Biochemist: The target is a bacterial DNA-binding transcriptional regulator of the MarR family: MHYKDCIMFQMAKAYQRVHAEFKSGAAELGLTPIQCLVLQAVFEEPGLSSGEIGQRLHIDSATLSGILERLIERGWVVKNTSAKDRRVLEIHPTEQAMEQKTALDGMVESLNEKVLASFRVEEKMLLRRMLEDLAQ

The starting nanobody, numbered sequentially along its chain, is: QVQLVESGGGLVRPGGSLRLSCAASGSLSGVIYLGWYRQAPGKQRELVARIFAVGRIDYADSVKGRFTISRDNAKNAVYLQMNSLKPEDTAVYYCNAFYATTTPIEYWGQGTQVTVSS

Computed backbone of the complex, before any changes:
Amino acid sequence: MHYKDCIMFQMAKAYQRVHAEFKSGAAELGLTPIQCLVLQAVFEEPGLSSGEIGQRLHIDSATLSGILERLIERGWVVKNTSAKDRRVLEIHPTEQAMEQKTALDGMVESLNEKVLASFRVEEKMLLRRMLEDLAQ
Amino acid sequence: QVQLVESGGGLVRPGGSLRLSCAASGSLSGVIYLGWYRQAPGKQRELVARIFAVGRIDYADSVKGRFTISRDNAKNAVYLQMNSLKPEDTAVYYCNAFYATTTPIEYWGQGTQVTVSS
């Protein structure tokens, strides 16, 4: 097997290209790609704990803690005592973040269209299913 | 600034229904969620229901299936429809609005009494 036919090499090259596009787009909002992902999770499910966000996104607790602290410092999210359990802190988007939700969602959608632009609809569907299966 | 005023409380027999209303004076722009809490004598205030600006609704397990929270943006109001009331639902019910600027900010109404008694 030629090394360029190795799936690990192919995935690394695809990831590098996709990540570069998302890095460029996210920077327009003052964010990194992973910060955008975390913010999208917080927008979809306000009030999750740090642990719950980590489970949703498959991000370890140490890494997520750093991401959340950075987002708090920049005014994107706040921590608040849980309405259901006062020993737990919920993560909520700020008013500033909510004002930028449409722009963030639109940027992510546009970048998905851009990086997948050379594929037909059926190829996009197959690719997403294959990636989901591979990530199990 | 937001001021919240509850109405619709009262005395009702077990199995009865009440509809609580909360009128907001001032803009609800930027609100993260609106909700209802309750506090029975000698107990801590507990969440009953909340409705997020994004549309998600949370209910306490003890009221799920019996209570319905709703919001009317045109009237700047939030409602709690309470059906199949039980003596355990007896409490002061508070309307609540939660905002997140640089810090969490909560606004509370003064409460309305709900008494469920045979």
């Amino acid at each position: 097997m030629h090394y360029k036919d190795c799936i690990m090499f192919q995935m690394a090259k695809a990831y590098q290209r996709v990540h570069a596009e998302f890095k460029s787009g996210a920077a327009e909002l003052g964010l990194t790609p992973i910060q955008c992902l975390v913010l999208q999770a917080v927008f979809e499910e306000p009030g999750l704990s740090s642990g719950e966000i980590g489970q949703r996104l498959h991000i370890d607790s140490a890494t997520l803690s750093g991401i959340l602290e950075r987002l708090i410092e920049r005014g994107w999210v706040v921590k608040n005592t849980s309405a259901k359990d006062r020993r737990v802190l919920e993560i909520h988007p700020t008013e500033q973040a909510m004002e930028q939700k449409t722009a963030l969602d639109g940027m992510v959608e546009s970048l998905n269209e851009k990086v997948l632009a050379s594929f037909r609809v059926e190829e996009k569907m197959l690719l997403r299913r294959m990636l989901e299966d591979l990530a199990q | 600034q937001v001021q919240l005023v509850e109405s619709g409380g009262g005395l009702v027999r077990p199995g009865g229904s009440l509809r609580l209303s909360c009128a907001a004076s001032g803009s609800l722009s930027g609100v993260i969620y609106l909700g209802w809490y309750r506090q029975a004598p000698g107990k801590q205030r507990e969440l009953v229901a909340r409705i997020f600006a994004v549309g998600r609704i949370d209910y306490a397990d003890s009221v799920k299936g019996r209570f319905t929270i709703s919001r009317d943006n045109a009237k700047n109001a939030v409602y709690l429809q309470m059906n199949s009331l039980k003596p355990e639902d007896t409490a002061v019910y508070y309307c609540n609005a939660f905002y997140a600027t640089t810090t969490p900010i909560e606004y509370w109404g003064q409460g309305t009494q709900v008494t469920v008694s045979s």

Structural biologist: Every structure and change in binding here is a prediction, not a measurement.

Biochemist: Should I expect isoleucine 32 to methionine with phenylalanine 52 to tyrosine to change binding?

Structural biologist: Yes, much for the worse, the prediction says. Originally, Ile32 in CDR1 grazes the target's His92, Pro93 and Met98, while Phe52 in CDR2 rests against its Pro46 and His92. The candidate has no reliable pose, so neither substitution can be singled out. The starting design remains the running best.

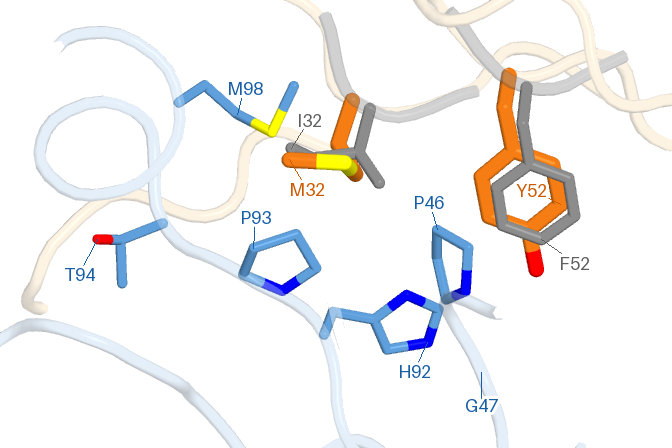
Positions 32 and 52 with methionine and tyrosine near the target's Pro46 and His92, old side chains in gray, new ones in orange and target residues in blue. Here and below, any dashes link polar atoms that lie close in one sampled model; the description keeps to bonds found in a majority of the models.

Biochemist: Do alanine 53 to tyrosine, proline 104 to asparagine and isoleucine 105 to threonine favour binding or disfavour it?

Structural biologist: They are predicted to favour it. Ala53 in CDR2 has no stable contact, whereas Tyr53 hydrogen-bonds to the target's Phe43 backbone and lies against its Pro46 and Met98, plausibly suiting a ring with a polar tip. In CDR3, Asn104 hydrogen-bonds to the target's Asn80, which proline only packed against; position 105 stays unengaged. Ile32 takes over from Phe52 against the target's His92, and Ala100 leaves its Val78. All three substitutions enter the running best.

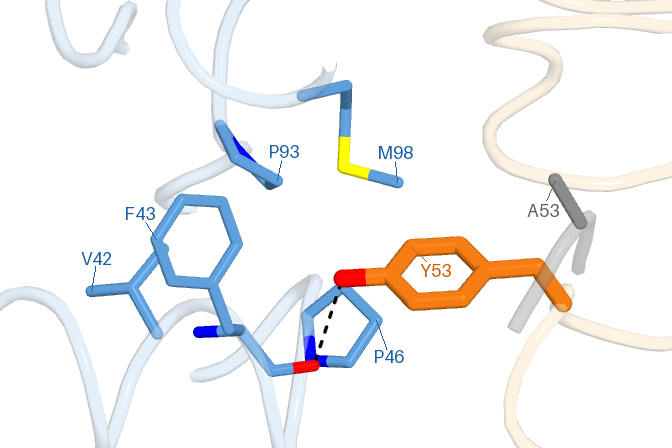
Alanine 53 to tyrosine, with the target's Phe43, Pro46 and Met98.

Biochemist: What happens to affinity with phenylalanine 52 to leucine, valine 54 to asparagine and phenylalanine 98 to serine?

Structural biologist: Predicted affinity falls sharply. In the running best, Phe52 and Val54 sit against the target's Pro46, Val54 also meets its Glu44, and Phe98 in CDR3 covers its Asn80 and His92. No dependable pose emerges, perhaps because so much nonpolar surface goes at once.

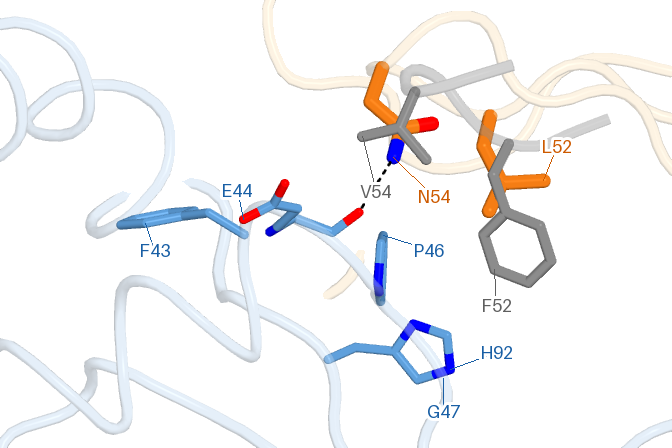
Phenylalanine 52 to leucine and valine 54 to asparagine, near the target's Glu44 and Pro46.

Biochemist: Would isoleucine 32 to asparagine, tyrosine 33 to arginine and asparagine 104 to threonine hurt the binder's grip?

Structural biologist: Yes, severely in the model, which cannot place this candidate with confidence. In the running best, Ile32 nestles against the target's His92, Pro93 and Met98, Tyr33 brushes its Ala83 and His92, and Asn104 bonds to its Asn80. That largely nonpolar patch around Ile32 may suit asparagine poorly.

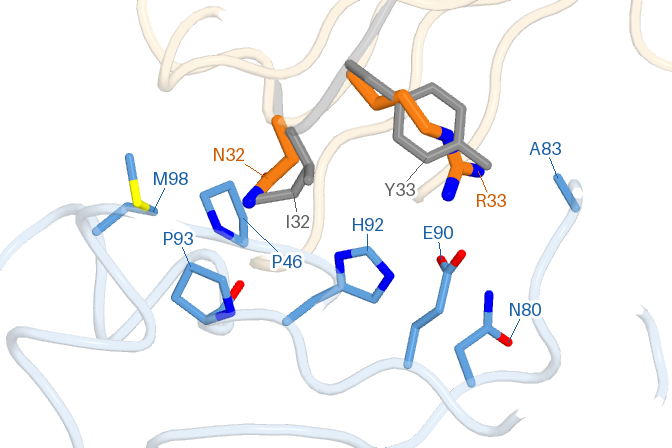
Isoleucine 32 to asparagine and tyrosine 33 to arginine, overlaid on the earlier pose near the target's His92, Pro93 and Met98.

Biochemist: Should I expect glycine 30 to threonine with tyrosine 99 to isoleucine to leave binding intact, or change it?

Structural biologist: Expect a large predicted improvement. Neither original residue holds a lasting contact. Now Thr30 in CDR1 hydrogen-bonds to the target's Glu95 and packs against Glu95 and Met98 on that helix, while Ile99 in CDR3 also leans on Glu95. Ile32 slips off the target's His92. These compact, branched side chains seem to fit the helix surface, and both join the running best.

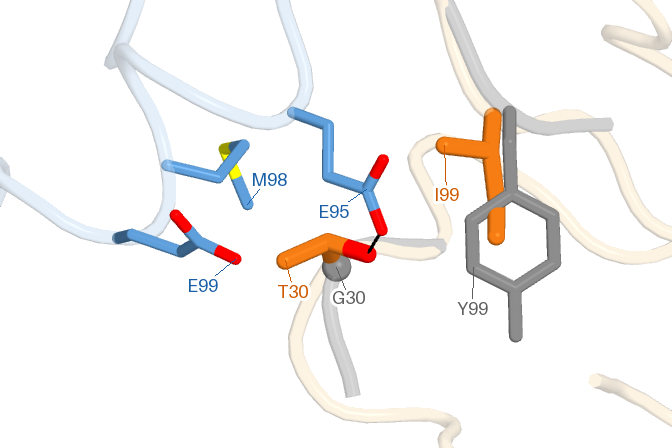
Glycine 30 to threonine and tyrosine 99 to isoleucine, beside the target's Glu95 and Met98.

Biochemist: Do serine 29 to asparagine, tyrosine 53 to glutamate and tyrosine 59 to histidine favour binding?

Structural biologist: They strongly disfavour it in the prediction, leaving no trustworthy pose. Ser29 only skims the target's Met98, and Tyr59 its Lys84. I suspect position 53, where a charge replaces the ring lying against the target's Pro46 and Met98.

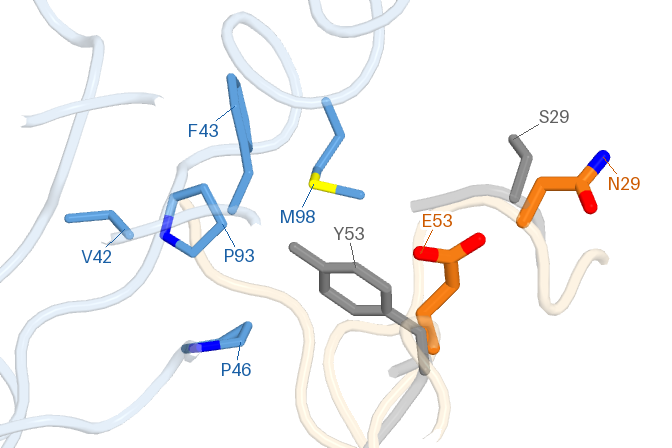
Tyrosine 53 to glutamate and serine 29 to asparagine, with the target's Phe43, Pro46 and Met98.

Biochemist: What happens to affinity with isoleucine 57 to threonine and phenylalanine 98 to tyrosine?

Structural biologist: Predicted affinity rises, and this becomes the running best. Position 57 in CDR2 has no stable contact either way, and Tyr98 rests on the target's His92 as phenylalanine did. Ile32 regains that histidine, but Thr30 loses its hydrogen bond to the target's Glu95. The contacts don't clearly explain the gain.

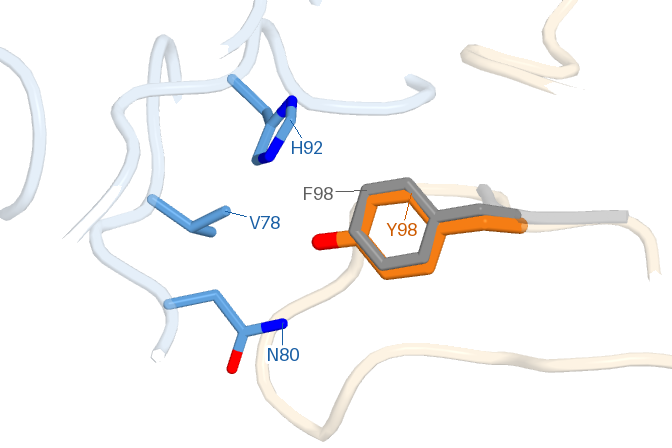
Phenylalanine 98 to tyrosine, with the target's Val78, Asn80 and His92.

Biochemist: Would tyrosine 53 to arginine with asparagine 104 to glycine weaken the grip?

Structural biologist: Yes, greatly, by prediction. Arg53 merely grazes the target's Met98, giving up the bond to its Phe43 and the packing on its Pro46. Gly104 has no side chain to bond with the target's Asn80. Ala100 trades its backbone bond to the target's Glu95 for packing on its His92, which Ile32 leaves. A new bond from the Thr101 backbone to the target's Asn80 apparently cannot compensate.

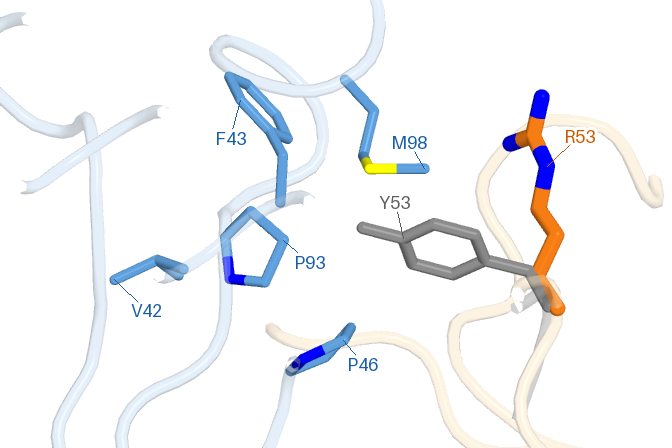
Tyrosine 53 to arginine, with the target's Phe43, Pro46 and Met98.

Biochemist: Should I expect tyrosine 53 to valine with tyrosine 59 to phenylalanine to change binding?

Structural biologist: Yes, much for the worse in the model. Phe59 brushes the target's Lys84 just as tyrosine did, but Val53 loses the target's Phe43, Pro46 and Met98 altogether. That suggests being hydrophobic is not enough at 53: valine lacks both the reach and the hydroxyl.

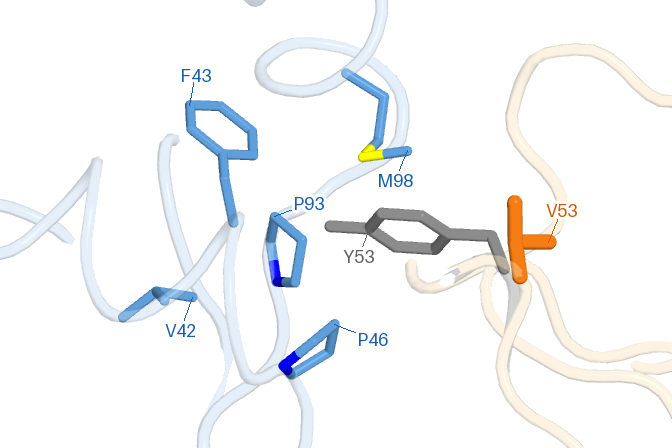
Tyrosine 53 to valine, with the target's Phe43, Pro46 and Met98.

Biochemist: Do phenylalanine 52 to arginine and tyrosine 53 to methionine favour binding or disfavour it?

Structural biologist: They are computed to disfavour it heavily, with no convincing pose. Both rings against the target's Pro46 give way to flexible chains. Proline packs well against aromatic faces, which may be what is missing.

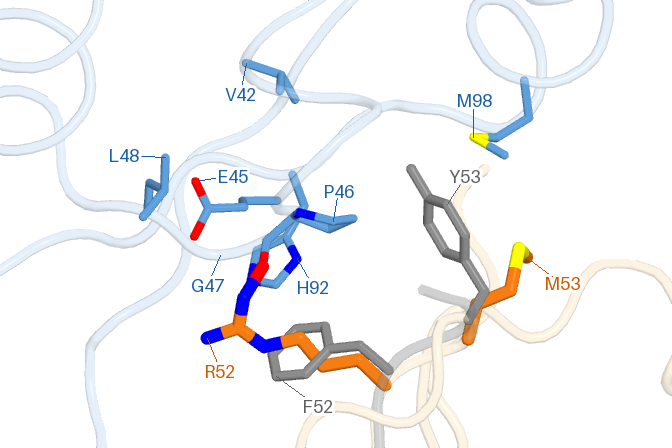
Phenylalanine 52 to arginine and tyrosine 53 to methionine, near the target's Pro46 and Met98.

Biochemist: What happens to affinity with threonine 30 to arginine and tyrosine 59 to glutamate?

Structural biologist: Predicted affinity falls. Arg30 forms salt bridges with the target's Glu95 and Glu99, but gives up threonine's packing on its Met98. Glu59, like tyrosine, only skims the target's Lys84. Exposed salt bridges often gain little over contact with water, though either substitution could be responsible. The running best stands.

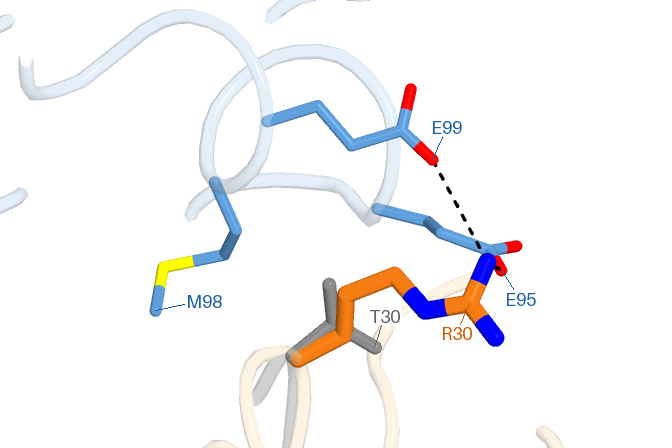
Threonine 30 to arginine, with the target's Glu95, Met98 and Glu99.

Biochemist: Would threonine 30 to asparagine with arginine 56 to methionine hurt the grip?

Structural biologist: Yes, the predicted loss is large, and the pose is uncertain. In the running best, Thr30 fits against the target's Glu95 and Met98, and Arg56 in CDR2 hydrogen-bonds to its Pro46 backbone. Methionine's side chain cannot donate that bond, which may contribute.

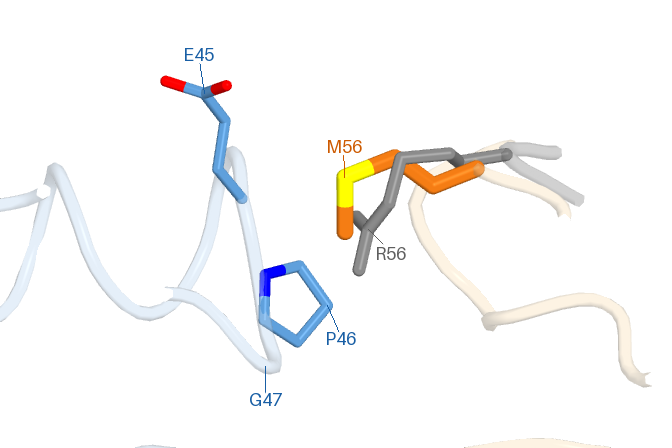
Arginine 56 to methionine, overlaid on the earlier pose beside the target's Glu45, Pro46 and Gly47.

Biochemist: Should I expect phenylalanine 52 to tryptophan, tyrosine 53 to glycine and alanine 100 to tyrosine to leave binding intact?

Structural biologist: No, expect it to be far weaker, with no reliable pose. Glycine removes one ring from the target's Pro46 while tryptophan enlarges the other. Ala100 bonds backbone to backbone with the target's Glu95, an approach that might leave little room for tyrosine.

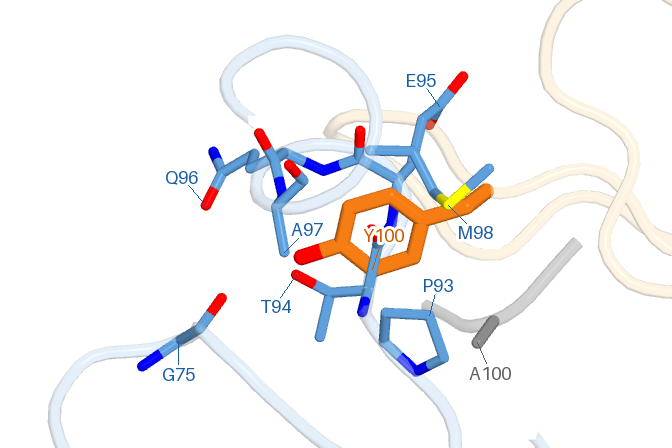
Alanine 100 to tyrosine, overlaid on the earlier pose near the target's Pro93, Thr94 and Glu95.

Biochemist: Do valine 54 to glutamate, arginine 56 to lysine and tyrosine 98 to glycine favour binding?

Structural biologist: They strongly disfavour it in the model, and no pose is dependable. Val54 and Arg56 normally hold the target's Pro46, and Tyr98 its His92. Glycine removes that ring, and glutamate might be repelled by the target's nearby Glu44 and Glu45.

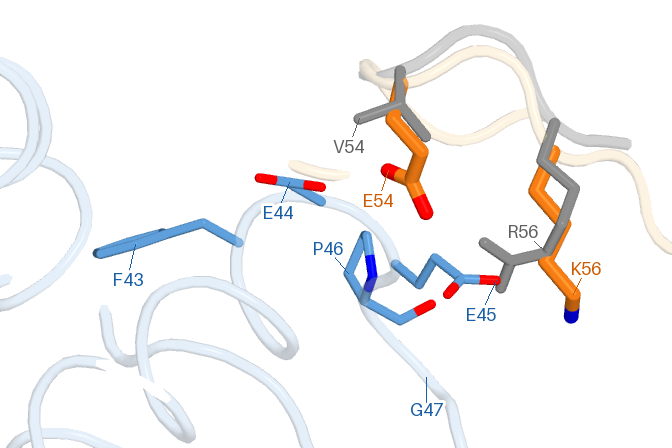
Valine 54 to glutamate and arginine 56 to lysine, overlaid on the earlier pose beside the target's Glu44, Glu45 and Pro46.

Biochemist: What happens to affinity with tyrosine 53 to glycine and threonine 101 to aspartate?

Structural biologist: Predicted affinity drops steeply, without a credible pose. Glycine cannot supply Tyr53's packing or hydrogen bond. Thr101 in CDR3 lightly touches the target's Val78 and Glu95, so aspartate could also bring like charges together.

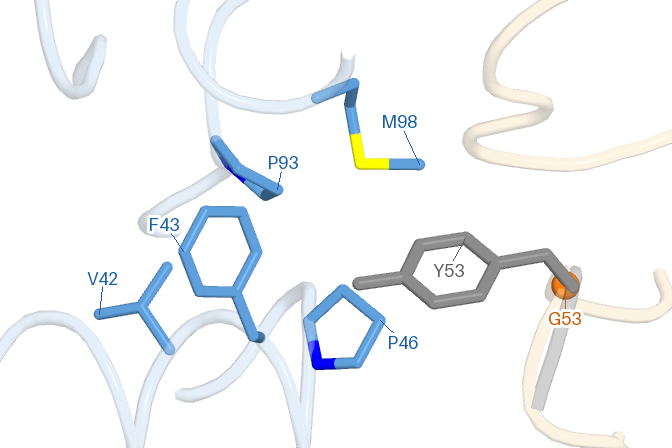
Tyrosine 53 to glycine, with the target's Phe43, Pro46 and Met98.

Biochemist: Would arginine 56 to glutamate with threonine 101 to valine hurt the grip?

Structural biologist: Yes, severely by prediction, and the placement is unresolved. Valine is about the size of Thr101, whose contacts are marginal. The likelier cause is replacing Arg56, a hydrogen-bond donor to the target's Pro46 backbone, with a negative charge beside an acidic loop.

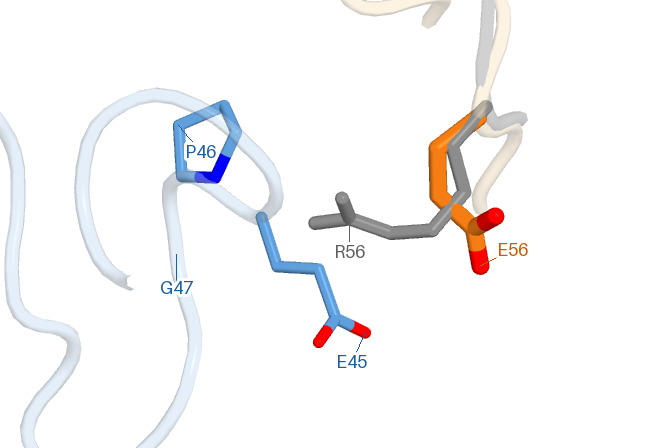
Arginine 56 to glutamate, overlaid on the earlier pose beside the target's Glu45 and Pro46.

Biochemist: Should I expect tyrosine 53 to histidine with tyrosine 98 to leucine to change binding?

Structural biologist: Yes, it is predicted to become much weaker, with no secure pose. Histidine is aromatic but may be too short to bond with the target's Phe43 backbone, and leucine offers its His92 no flat ring.

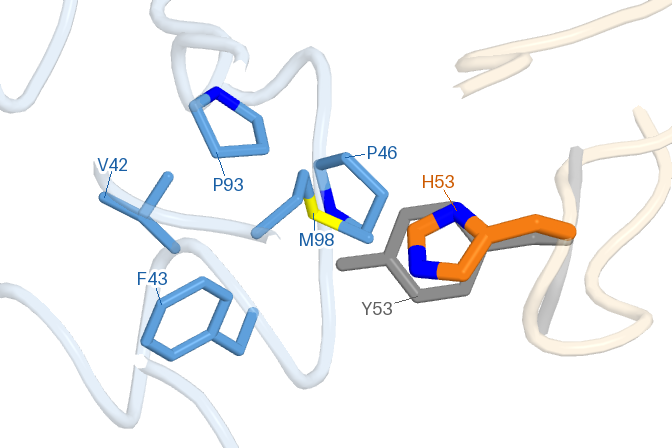
Tyrosine 53 to histidine, with the target's Phe43, Pro46 and Met98.

Biochemist: Which design is best overall?

Structural biologist: The one carrying Thr30, Tyr53, Thr57, Tyr98, Ile99, Asn104 and Thr105. It has a confidently modelled interface and is predicted to bind far better than the start: QVQLVESGGGLVRPGGSLRLSCAASGSLSTVIYLGWYRQAPGKQRELVARIFYVGRTDYADSVKGRFTISRDNAKNAVYLQMNSLKPEDTAVYYCNAYIATTTNTEYWGQGTQVTVSS

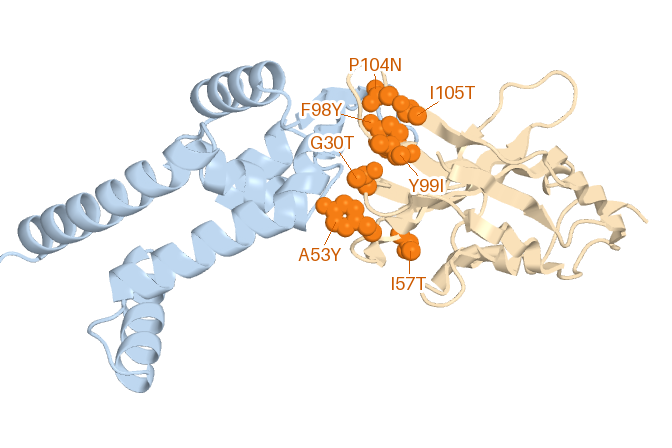
The final complex, target in pale blue and binder in pale orange, with side chains that differ from the start as orange spheres.

Biochemist: What does this target want from a binder?

Structural biologist: The predictions favour surrounding the target's Pro46 with CDR2: phenylalanine at 52, valine at 54, arginine at 56 to bond with its backbone, and tyrosine at 53 to reach the target's Phe43 backbone and Met98 as well. Along the target's Pro93 to Met98 stretch, they favour compact side chains: Thr30, Ile32, Ile99 and Ala100, whose backbone bonds to Glu95. The target's His92 suits an aromatic ring at binder position 98, and its Asn80 a hydrogen-bonding partner such as Asn104. Throughout, the substitutions spare Arg50, which forms a salt bridge with the target's Glu90, and Leu47 and Asp58, which pack against its Lys84, so alternatives there are untested.

The predictions argue against replacing Tyr53, stripping the rings at 52 or 98, putting acidic residues beside the target's Glu44 and Glu45, or trading close packing for exposed salt bridges. Because every candidate combines substitutions, each single-position preference remains an inference.